# An antibody Fv against a DUF4440 protein from Massilia

The target was a DUF4440 domain-containing protein from Massilia, possibly a single domain of it. Its site comprised a helical N-terminal segment, a largely hydrophobic strand surface and nearby arginine-bearing loops.

Target sequence: MRLALLYAEDASVLLPTGQTLRGRDAIAAYYSKLPAVKERDRRRIGPRKFFFFPPVVHATATASGRHGEKHSFLDILVQQSDGSFLFSFSSWTLR

Starting Fv: VH: EVQLVESGGGLVQPGGSLRLSCAASGFDLSFVWLDWVRQAPGKGLEWVADVLFDYSFPIYNQRFKGRFTLSVDRSKNTLYLQMNSLRAEDTAVYYCAREKLYTNDIDYWGQGTLVTVSS VL: DIQMTQSPSSLSASVGDRVTITCKASQDIDDYLAWYQQKPGKAPKLLIYSADTLHTGVPSRFSGSGSGTDFTLTISSLQPEDFATYYCQQFGDLSLTFGQGTKVEIK

This is the structural model for those sequences.
Amino acid sequence: MRLALLYAEDASVLLPTGQTLRGRDAIAAYYSKLPAVKERDRRRIGPRKFFFFPPVVHATATASGRHGEKHSFLDILVQQSDGSFLFSFSSWTLR
Amino acid sequence: EVQLVESGGGLVQPGGSLRLSCAASGFDLSFVWLDWVRQAPGKGLEWVADVLFDYSFPIYNQRFKGRFTLSVDRSKNTLYLQMNSLRAEDTAVYYCAREKLYTNDIDYWGQGTLVTVSS
Amino acid sequence: DIQMTQSPSSLSASVGDRVTITCKASQDIDDYLAWYQQKPGKAPKLLIYSADTLHTGVPSRFSGSGSGTDFTLTISSLQPEDFATYYCQQFGDLSLTFGQGTKVEIK
């Protein structure tokens, strides 16, 4: 699946459950099972912020739920020799 | 309801430039790819480029990367396609389309905007 | 890029016929394939995703099968509204490609 191809082969994802997915195959398997985002869960995600520490980039975002809940997203990306970026790490809260 | 509204098409001379816009509404853009797909008159579908919208990371069909550039304005929920050095073979209807984040199917298509490249 | 070859390029059929369209990928794409229907002057419309999963609202006479490199779209009993052009599309790579299309015409 295409989203997993944006991850490095040795990338990891930390799920809200505390489980860590390691490697592109595990990440692909997990994402292929996720349901579509429910239309009733239309929350507004604030601007994604990028912090550059070459060759590494941190991307952060927050979202507010309907009752003021806060959701956080963190990604770490690494620039490749060809100039492209791959995700090396992702983590988020689920709602 | 889901809406994707393309604009910016028109008649342009070879070597000219156009910028297409796709204004999106009615869904959460943080969970989708937005795509440009074109169709020349009487021909099939050709993928041009897309972006994982929330990260603004474009992916291009190699044949267009040097001439076409994507950009995103997240405050306006709008995707842009800057087309430079246009040629007659770029004459097509250009569709903006929503691609599902995980399943990658394109489940909603705009009505398209026509680009005509002619002397 | 992954090449997608559809067969046939066109076909003629009558209402009630069983119609089969094939799509072949130049490399293994697992089940990362979708089918679209397009009527003249209209945008394409999703029929099948993940090779065999019906999109919401699509009639059950449509079905998809296959994995790896060989895929099939079947219309079990062709209806008047099914005369259209059909496209397969792979998403097994970062670059997306469509098949060239199959036009289904009334006999």

Numbering is sequential along each chain rather than by an antibody scheme, and binder residues are marked VH or VL. All structures and binding changes described here were computed, not observed in experiments. Each trial was made on, and compared with, the best design so far, called the working design.

## The N-terminal helix and the strand surface

In trial 1, VL Leu94 to Asn was predicted to weaken binding greatly. The leucine had rested against target Leu5 and Leu6 while its backbone hydrogen-bonded to target Arg2. The variant could not be placed reliably, but a polar amide would plausibly suit those leucines poorly. Leucine was retained.

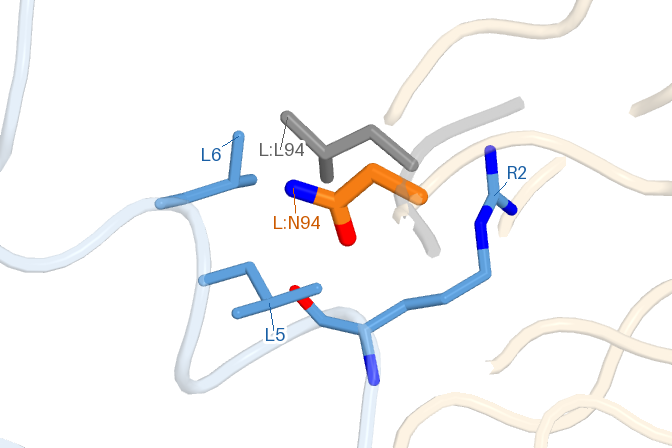
VL Leu94 to Asn is overlaid on the earlier pose, with the old side chain gray, the new one orange and target Arg2, Leu5 and Leu6 blue. Dashes in these pictures mark polar contacts in a single prediction; the text goes by what most predictions agree on, which may be fewer bonds.

Trial 2, VH Tyr55 to Leu, gave a variant with severely impaired predicted binding. The tyrosine had hydrogen-bonded to target Arg48 and Asp75 and lain against target Phe50 and Phe87. No dependable pose emerged, perhaps because leucine supplies neither a hydroxyl nor a flat ring, and the substitution was dropped.

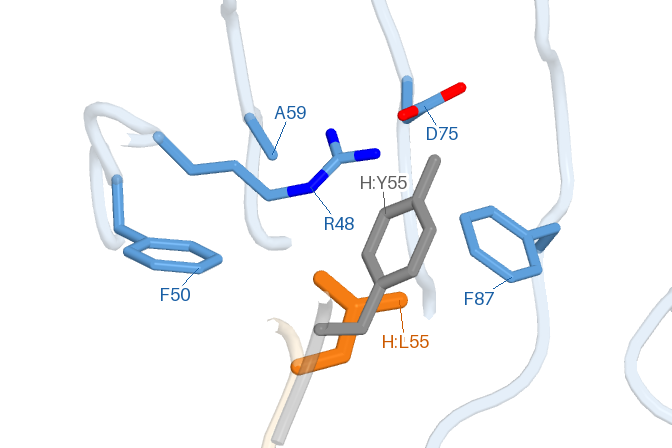
VH Tyr55 to Leu is shown with target Arg48, Phe50, Asp75 and Phe87.

Trial 3 combined VH Trp33 to Phe, VH Tyr102 to Phe and VL Leu96 to Trp, and the modelled interface became much weaker. VH Trp33 had contacted target Arg2 and Leu6, VL Leu96 had met the same arginine, and VH Tyr102 had covered target Met1, Leu3, Tyr31 and Leu34. Crowding near the arginine or loss of the hydroxyl might have mattered, but the pose was uncertain and no single cause could be assigned. The set was discarded.

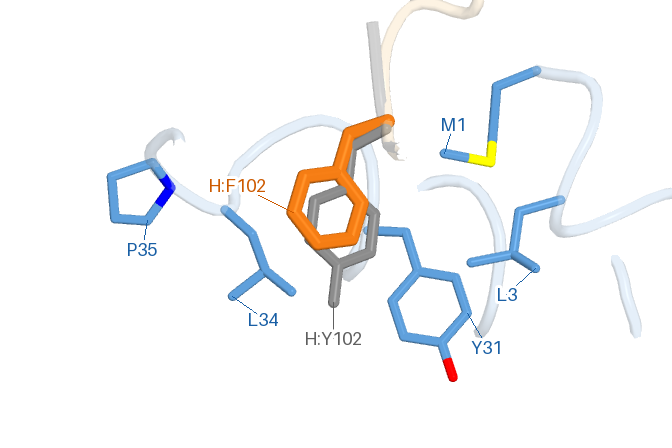
VH Tyr102 to Phe is overlaid on the earlier pose beside target Met1, Leu3, Tyr31 and Leu34.

## CDR-H3 and the arginine-bearing loops

In trial 4, VH Asp54 to Glu, VH Leu101 to Thr and VH Asn104 to His were together predicted to be highly detrimental. The original residues had provided, respectively, a salt bridge to target Arg48, packing against target Leu3 and a hydrogen bond to the backbone of target Arg2. Without a trustworthy pose, any of these could have been disturbed. None of the substitutions was kept.

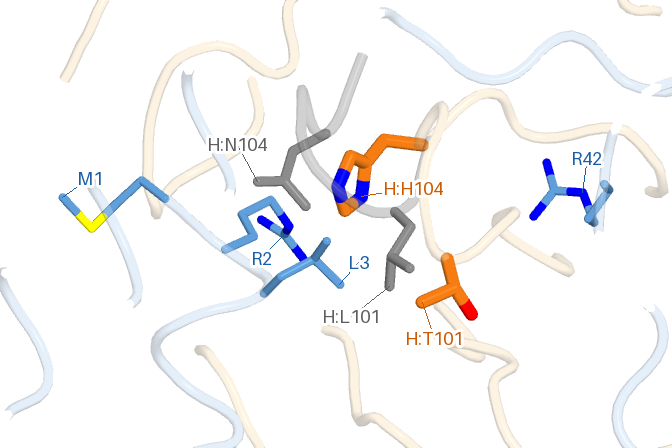
VH Asn104 to His and VH Leu101 to Thr are shown with target Met1, Arg2, Leu3 and Arg42.

Trial 5 joined VH Leu101 to Thr and VH Asn104 to His with VL Leu96 to Pro, and sharply decreased computed affinity. VL Leu96 had flanked target Arg2, and this variant also lacked a settled pose and was rejected. The CDR-H3 pair shared with trial 4 was a plausible cause, although proline could separately have distorted CDR-L3.

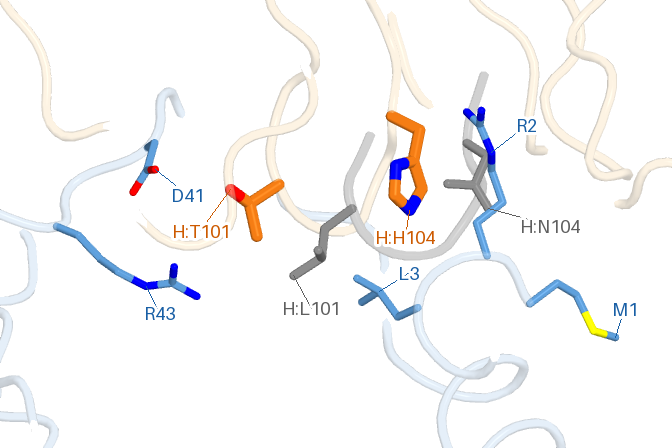
VH Asn104 to His and VH Leu101 to Thr appear with target Met1, Arg2, Leu3, Asp41 and Arg43.

With VH Asp54 to Lys in trial 6, binding was expected to weaken greatly. No reliable complex was obtained, but replacing the salt-bridge partner of target Arg48 with a positive charge probably introduced repulsion. Aspartate stayed.

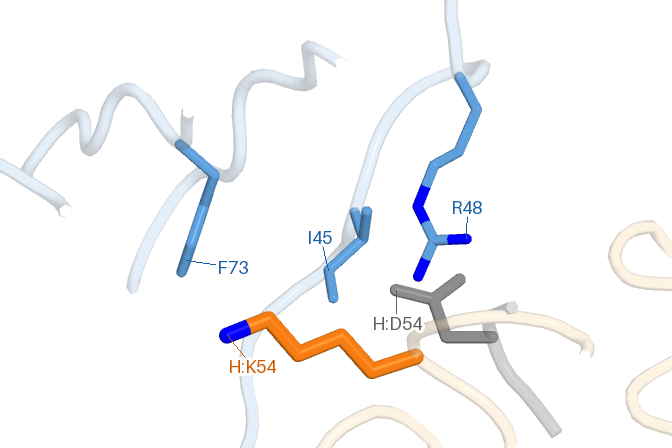
VH Asp54 to Lys is shown with target Ile45, Arg48 and Phe73.

Trial 7 made VH Asp28 to Gln, VH Phe31 to Val and VH Glu99 to Asp, and predicted binding was impaired. VH Gln28 gained hydrogen bonds to target Glu39 and the backbone of target Arg43 and Ile45, whereas VH Val31 only grazed the isoleucine that phenylalanine had packed against. VH Asp99 preserved the salt bridge to target Arg2. Elsewhere, VH Asn104 lost its hydrogen bond and VH Tyr102 left target Met1. The new bonds apparently did not offset the losses, and the working design stood.

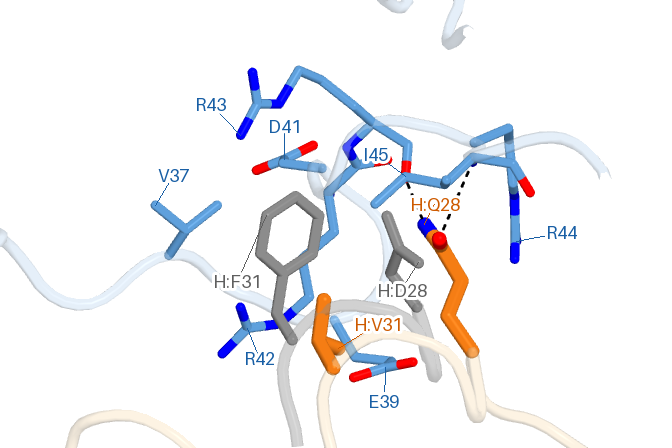
VH Asp28 to Gln and VH Phe31 to Val are shown with target Glu39, Arg42, Arg43 and Ile45.

Under VH Asp54 to Ala, in trial 8, the modelled interface became weaker. Alanine touched target Arg48 but could not pair with its charge, and VL Tyr32 lost its hydrogen bond to the backbone of target Met1. Removing the charge thus seemed less costly than reversing it, but alanine was not adopted.

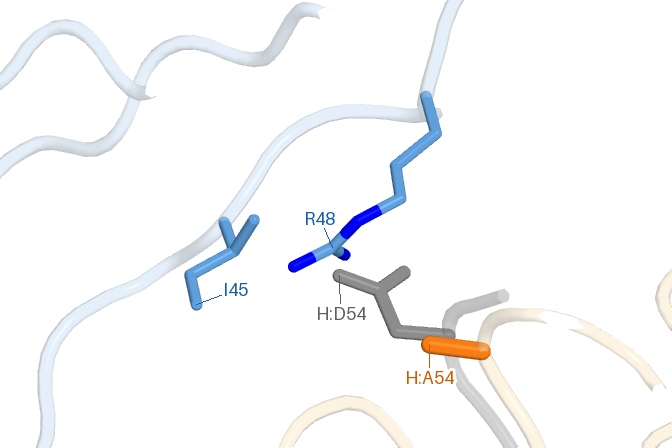
VH Asp54 to Ala is shown with target Ile45 and Arg48.

In trial 9, VH Asn104 to Leu was predicted to be strongly detrimental and was set aside. Asparagine had lain against target Arg2 and hydrogen-bonded to its backbone. The variant's position was unresolved, but the similarly sized leucine cannot make that bond, suggesting that the amide mattered.

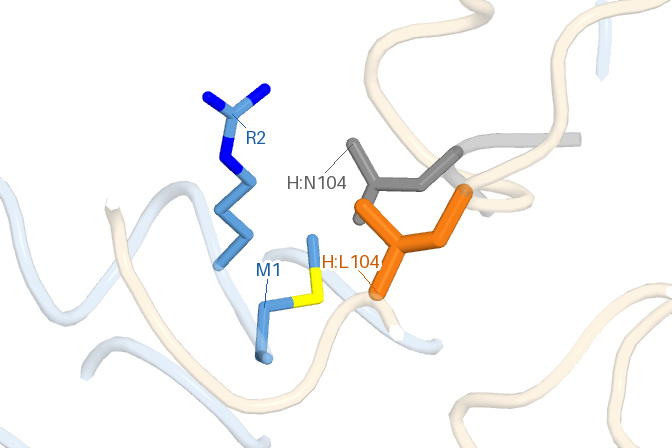
VH Asn104 to Leu is shown with target Met1 and Arg2.

## Aromatic residues of the VH loops

Trial 10, comprising VH Phe57 to Pro, VH Lys100 to Arg and VH Tyr102 to Glu, greatly decreased predicted affinity. VH Phe57 had covered target Leu77 and Phe87, while VH Lys100 had no consistent partner. No convincing pose was found. Removing both rings and bringing a charge near target Leu3 and Leu34 may have undermined hydrophobic packing. The set was dropped.

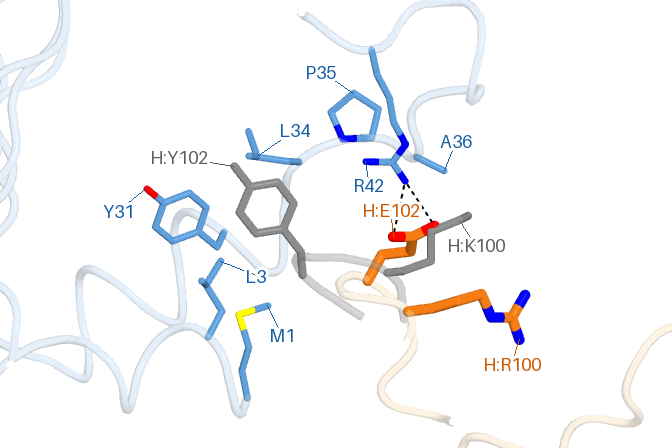
VH Tyr102 to Glu and VH Lys100 to Arg are shown with target Met1, Leu3, Tyr31, Leu34 and Arg42.

When trial 11 applied VH Phe31 to Ile, VH Tyr55 to Trp and VH Glu99 to Tyr, computed binding weakened greatly. The variant had no well-defined placement and was rejected. It lacked both the hydroxyl facing target Arg48 and Asp75 and a carboxylate paired with target Arg2, and either loss might have contributed.

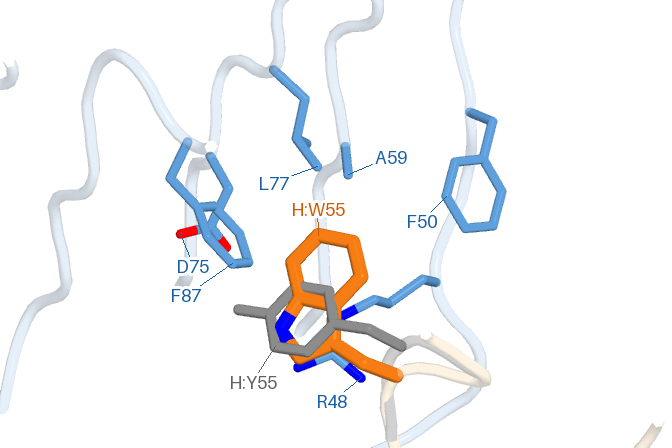
VH Tyr55 to Trp is shown with target Arg48, Phe50, Asp75 and Phe87.

Trial 12, VH Trp33 to Phe alone, improved predicted binding and became the working design. The smaller ring kept target Leu6 but released target Arg2, and VH Leu52 gained contact with target Phe87. VH Tyr102 and VH Asn104 stopped packing against target Met1 and Arg2, respectively. Less bulk may have let CDR-H2 settle against the strands. The loss in trial 3 therefore probably arose from its other substitutions or from the combination.

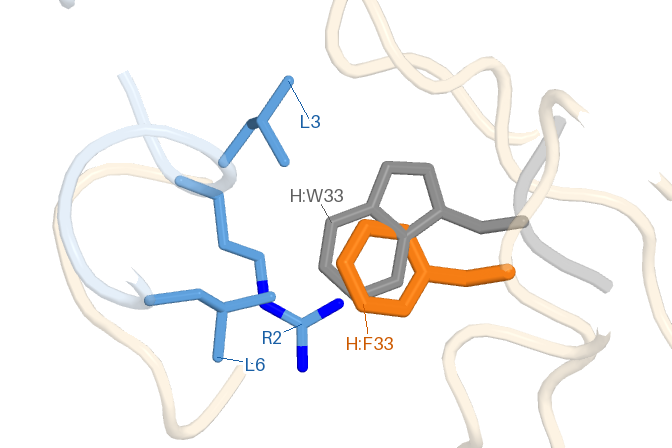
VH Trp33 to Phe is shown with target Arg2, Leu3 and Leu6.

Under trial 13, with VH Phe57 to Tyr, VH Leu101 to Tyr and VL Asp93 to Glu, the predicted interface became much weaker. VH Phe57 had by then rested on target Leu77 and Phe85. Tyrosine there exchanged target Leu77 for Leu6 and hydrogen-bonded to the backbone of target Phe85. VH Tyr101 still met target Leu3, and VL Glu93 remained peripheral. However, VH Tyr102 lost target Leu3 and VH Tyr55 lost target Phe50. These shifts only partly explained so large a decline, and the set was not kept.

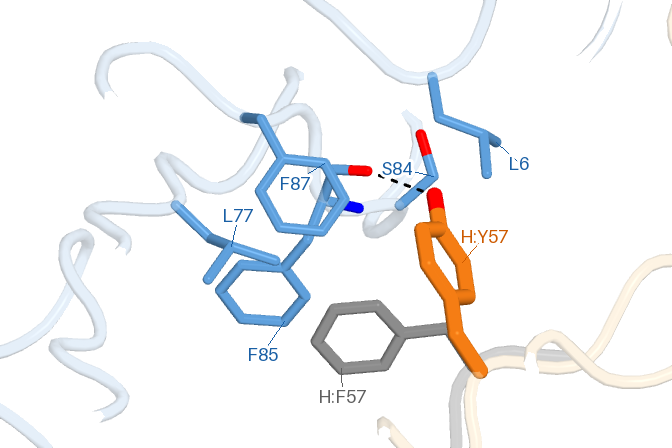
VH Phe57 to Tyr is shown with target Leu6, Leu77, Phe85 and Phe87.

## Salt bridges and the surrounding packing

In trial 14, VH Asp50 to Gly was predicted to be roughly neutral. Its salt bridge to target Arg2 disappeared, but VH Asp35 formed one instead, which probably compensated. The working design kept VH Asp50.

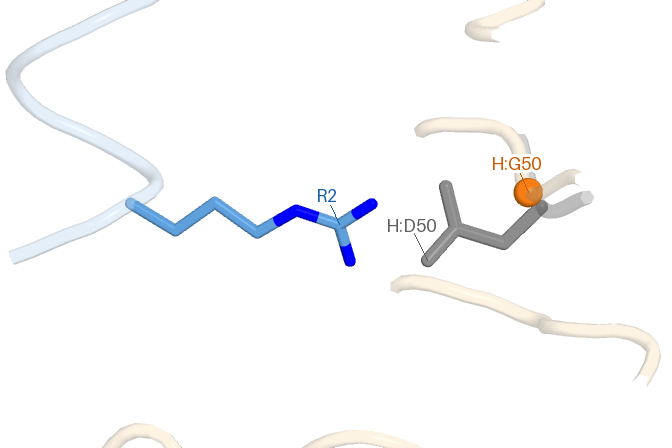
VH Asp50 to Gly is shown with target Arg2.

Trial 15, VH Asp54 to Gln, decreased computed affinity and was rejected. Aspartate had both packed against and salt-bridged to target Arg48, whereas glutamine merely brushed target Arg48 and Phe50. Polarity without negative charge appeared insufficient.

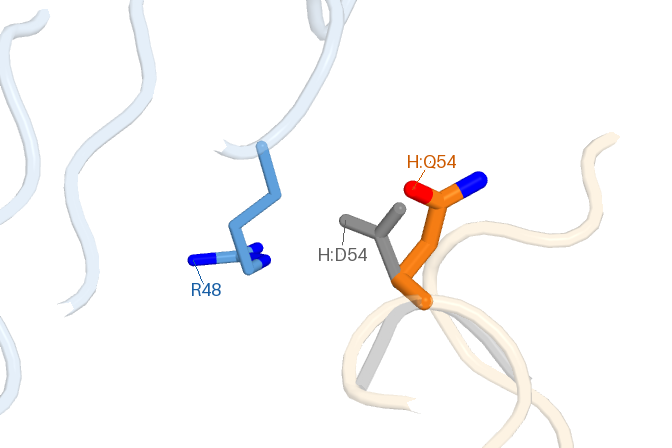
VH Asp54 to Gln is shown with target Arg48.

When trial 16 applied VH Phe31 to Ile, VH Phe57 to Val and VL Tyr32 to Val, binding was predicted to strengthen, and all three were carried forward. VH Ile31 and VL Val32 gave up steady contact with target Ile45 and Met1, respectively, and VH Val57 only skimmed target Leu6, Leu77 and Phe85. Meanwhile, VH Ile59 reached target Leu6, VH Arg74 met target Phe50, and VH Tyr55 exchanged that phenylalanine for target Ala59. Smaller side chains may have allowed the Fv to reseat, although no substitution could be credited individually.

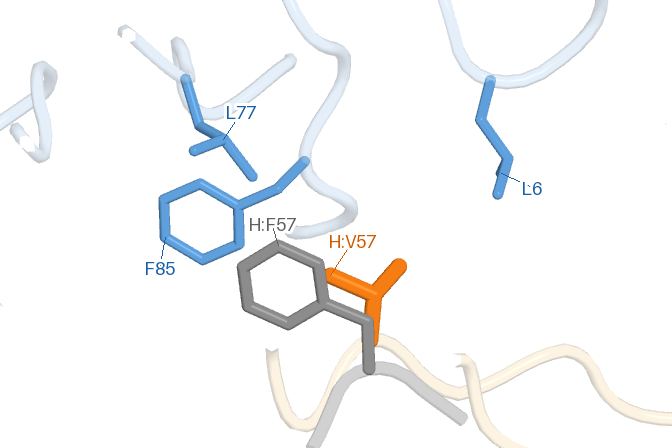
VH Phe57 to Val is shown with target Leu6, Leu77 and Phe85.

## The interface as a whole

The best design came from trial 16 and carried VH Ile31, VH Phe33, VH Val57 and VL Val32. Its predicted binding was far better than that of the starting Fv, with moderate confidence in the modelled interface.

Final Fv: VH: EVQLVESGGGLVQPGGSLRLSCAASGFDLSIVFLDWVRQAPGKGLEWVADVLFDYSVPIYNQRFKGRFTLSVDRSKNTLYLQMNSLRAEDTAVYYCAREKLYTNDIDYWGQGTLVTVSS VL: DIQMTQSPSSLSASVGDRVTITCKASQDIDDVLAWYQQKPGKAPKLLIYSADTLHTGVPSRFSGSGSGTDFTLTISSLQPEDFATYYCQQFGDLSLTFGQGTKVEIK

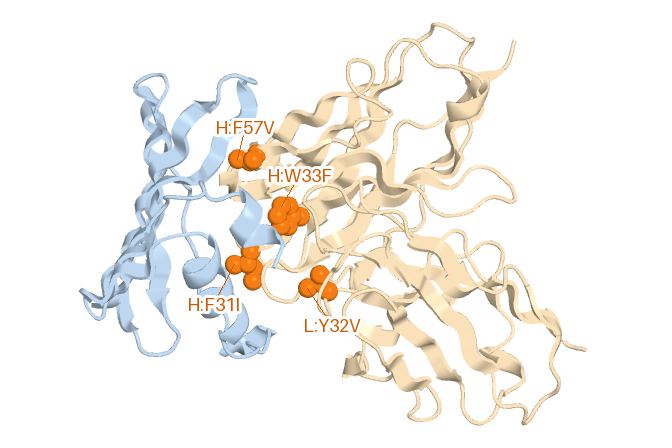
The final complex is shown with the target pale blue, the binder pale orange and side chains differing from the start as orange spheres.

On the strand side, the predictions favored tyrosine at VH 55, hydrogen-bonding to target Arg48 and Asp75, and a short acidic side chain at VH 54. Around target Arg2 they favored the amide of VH Asn104 and carboxylates from VH Glu99 and either VH Asp50 or VH Asp35. The target's helical leucines were met by hydrophobic side chains, notably VL Leu94, VH Phe33, VH Leu101 and VH Tyr102, although the last two, like VH Glu99, were varied only in combinations.

The predictions disfavored neutral or positive residues at VH 54, leucine at VH 55 or VH 104, and asparagine at VL 94. They preferred less bulk at VH 33 and, as a group, smaller aliphatic residues in place of the rings at VH 31, VH 57 and VL 32.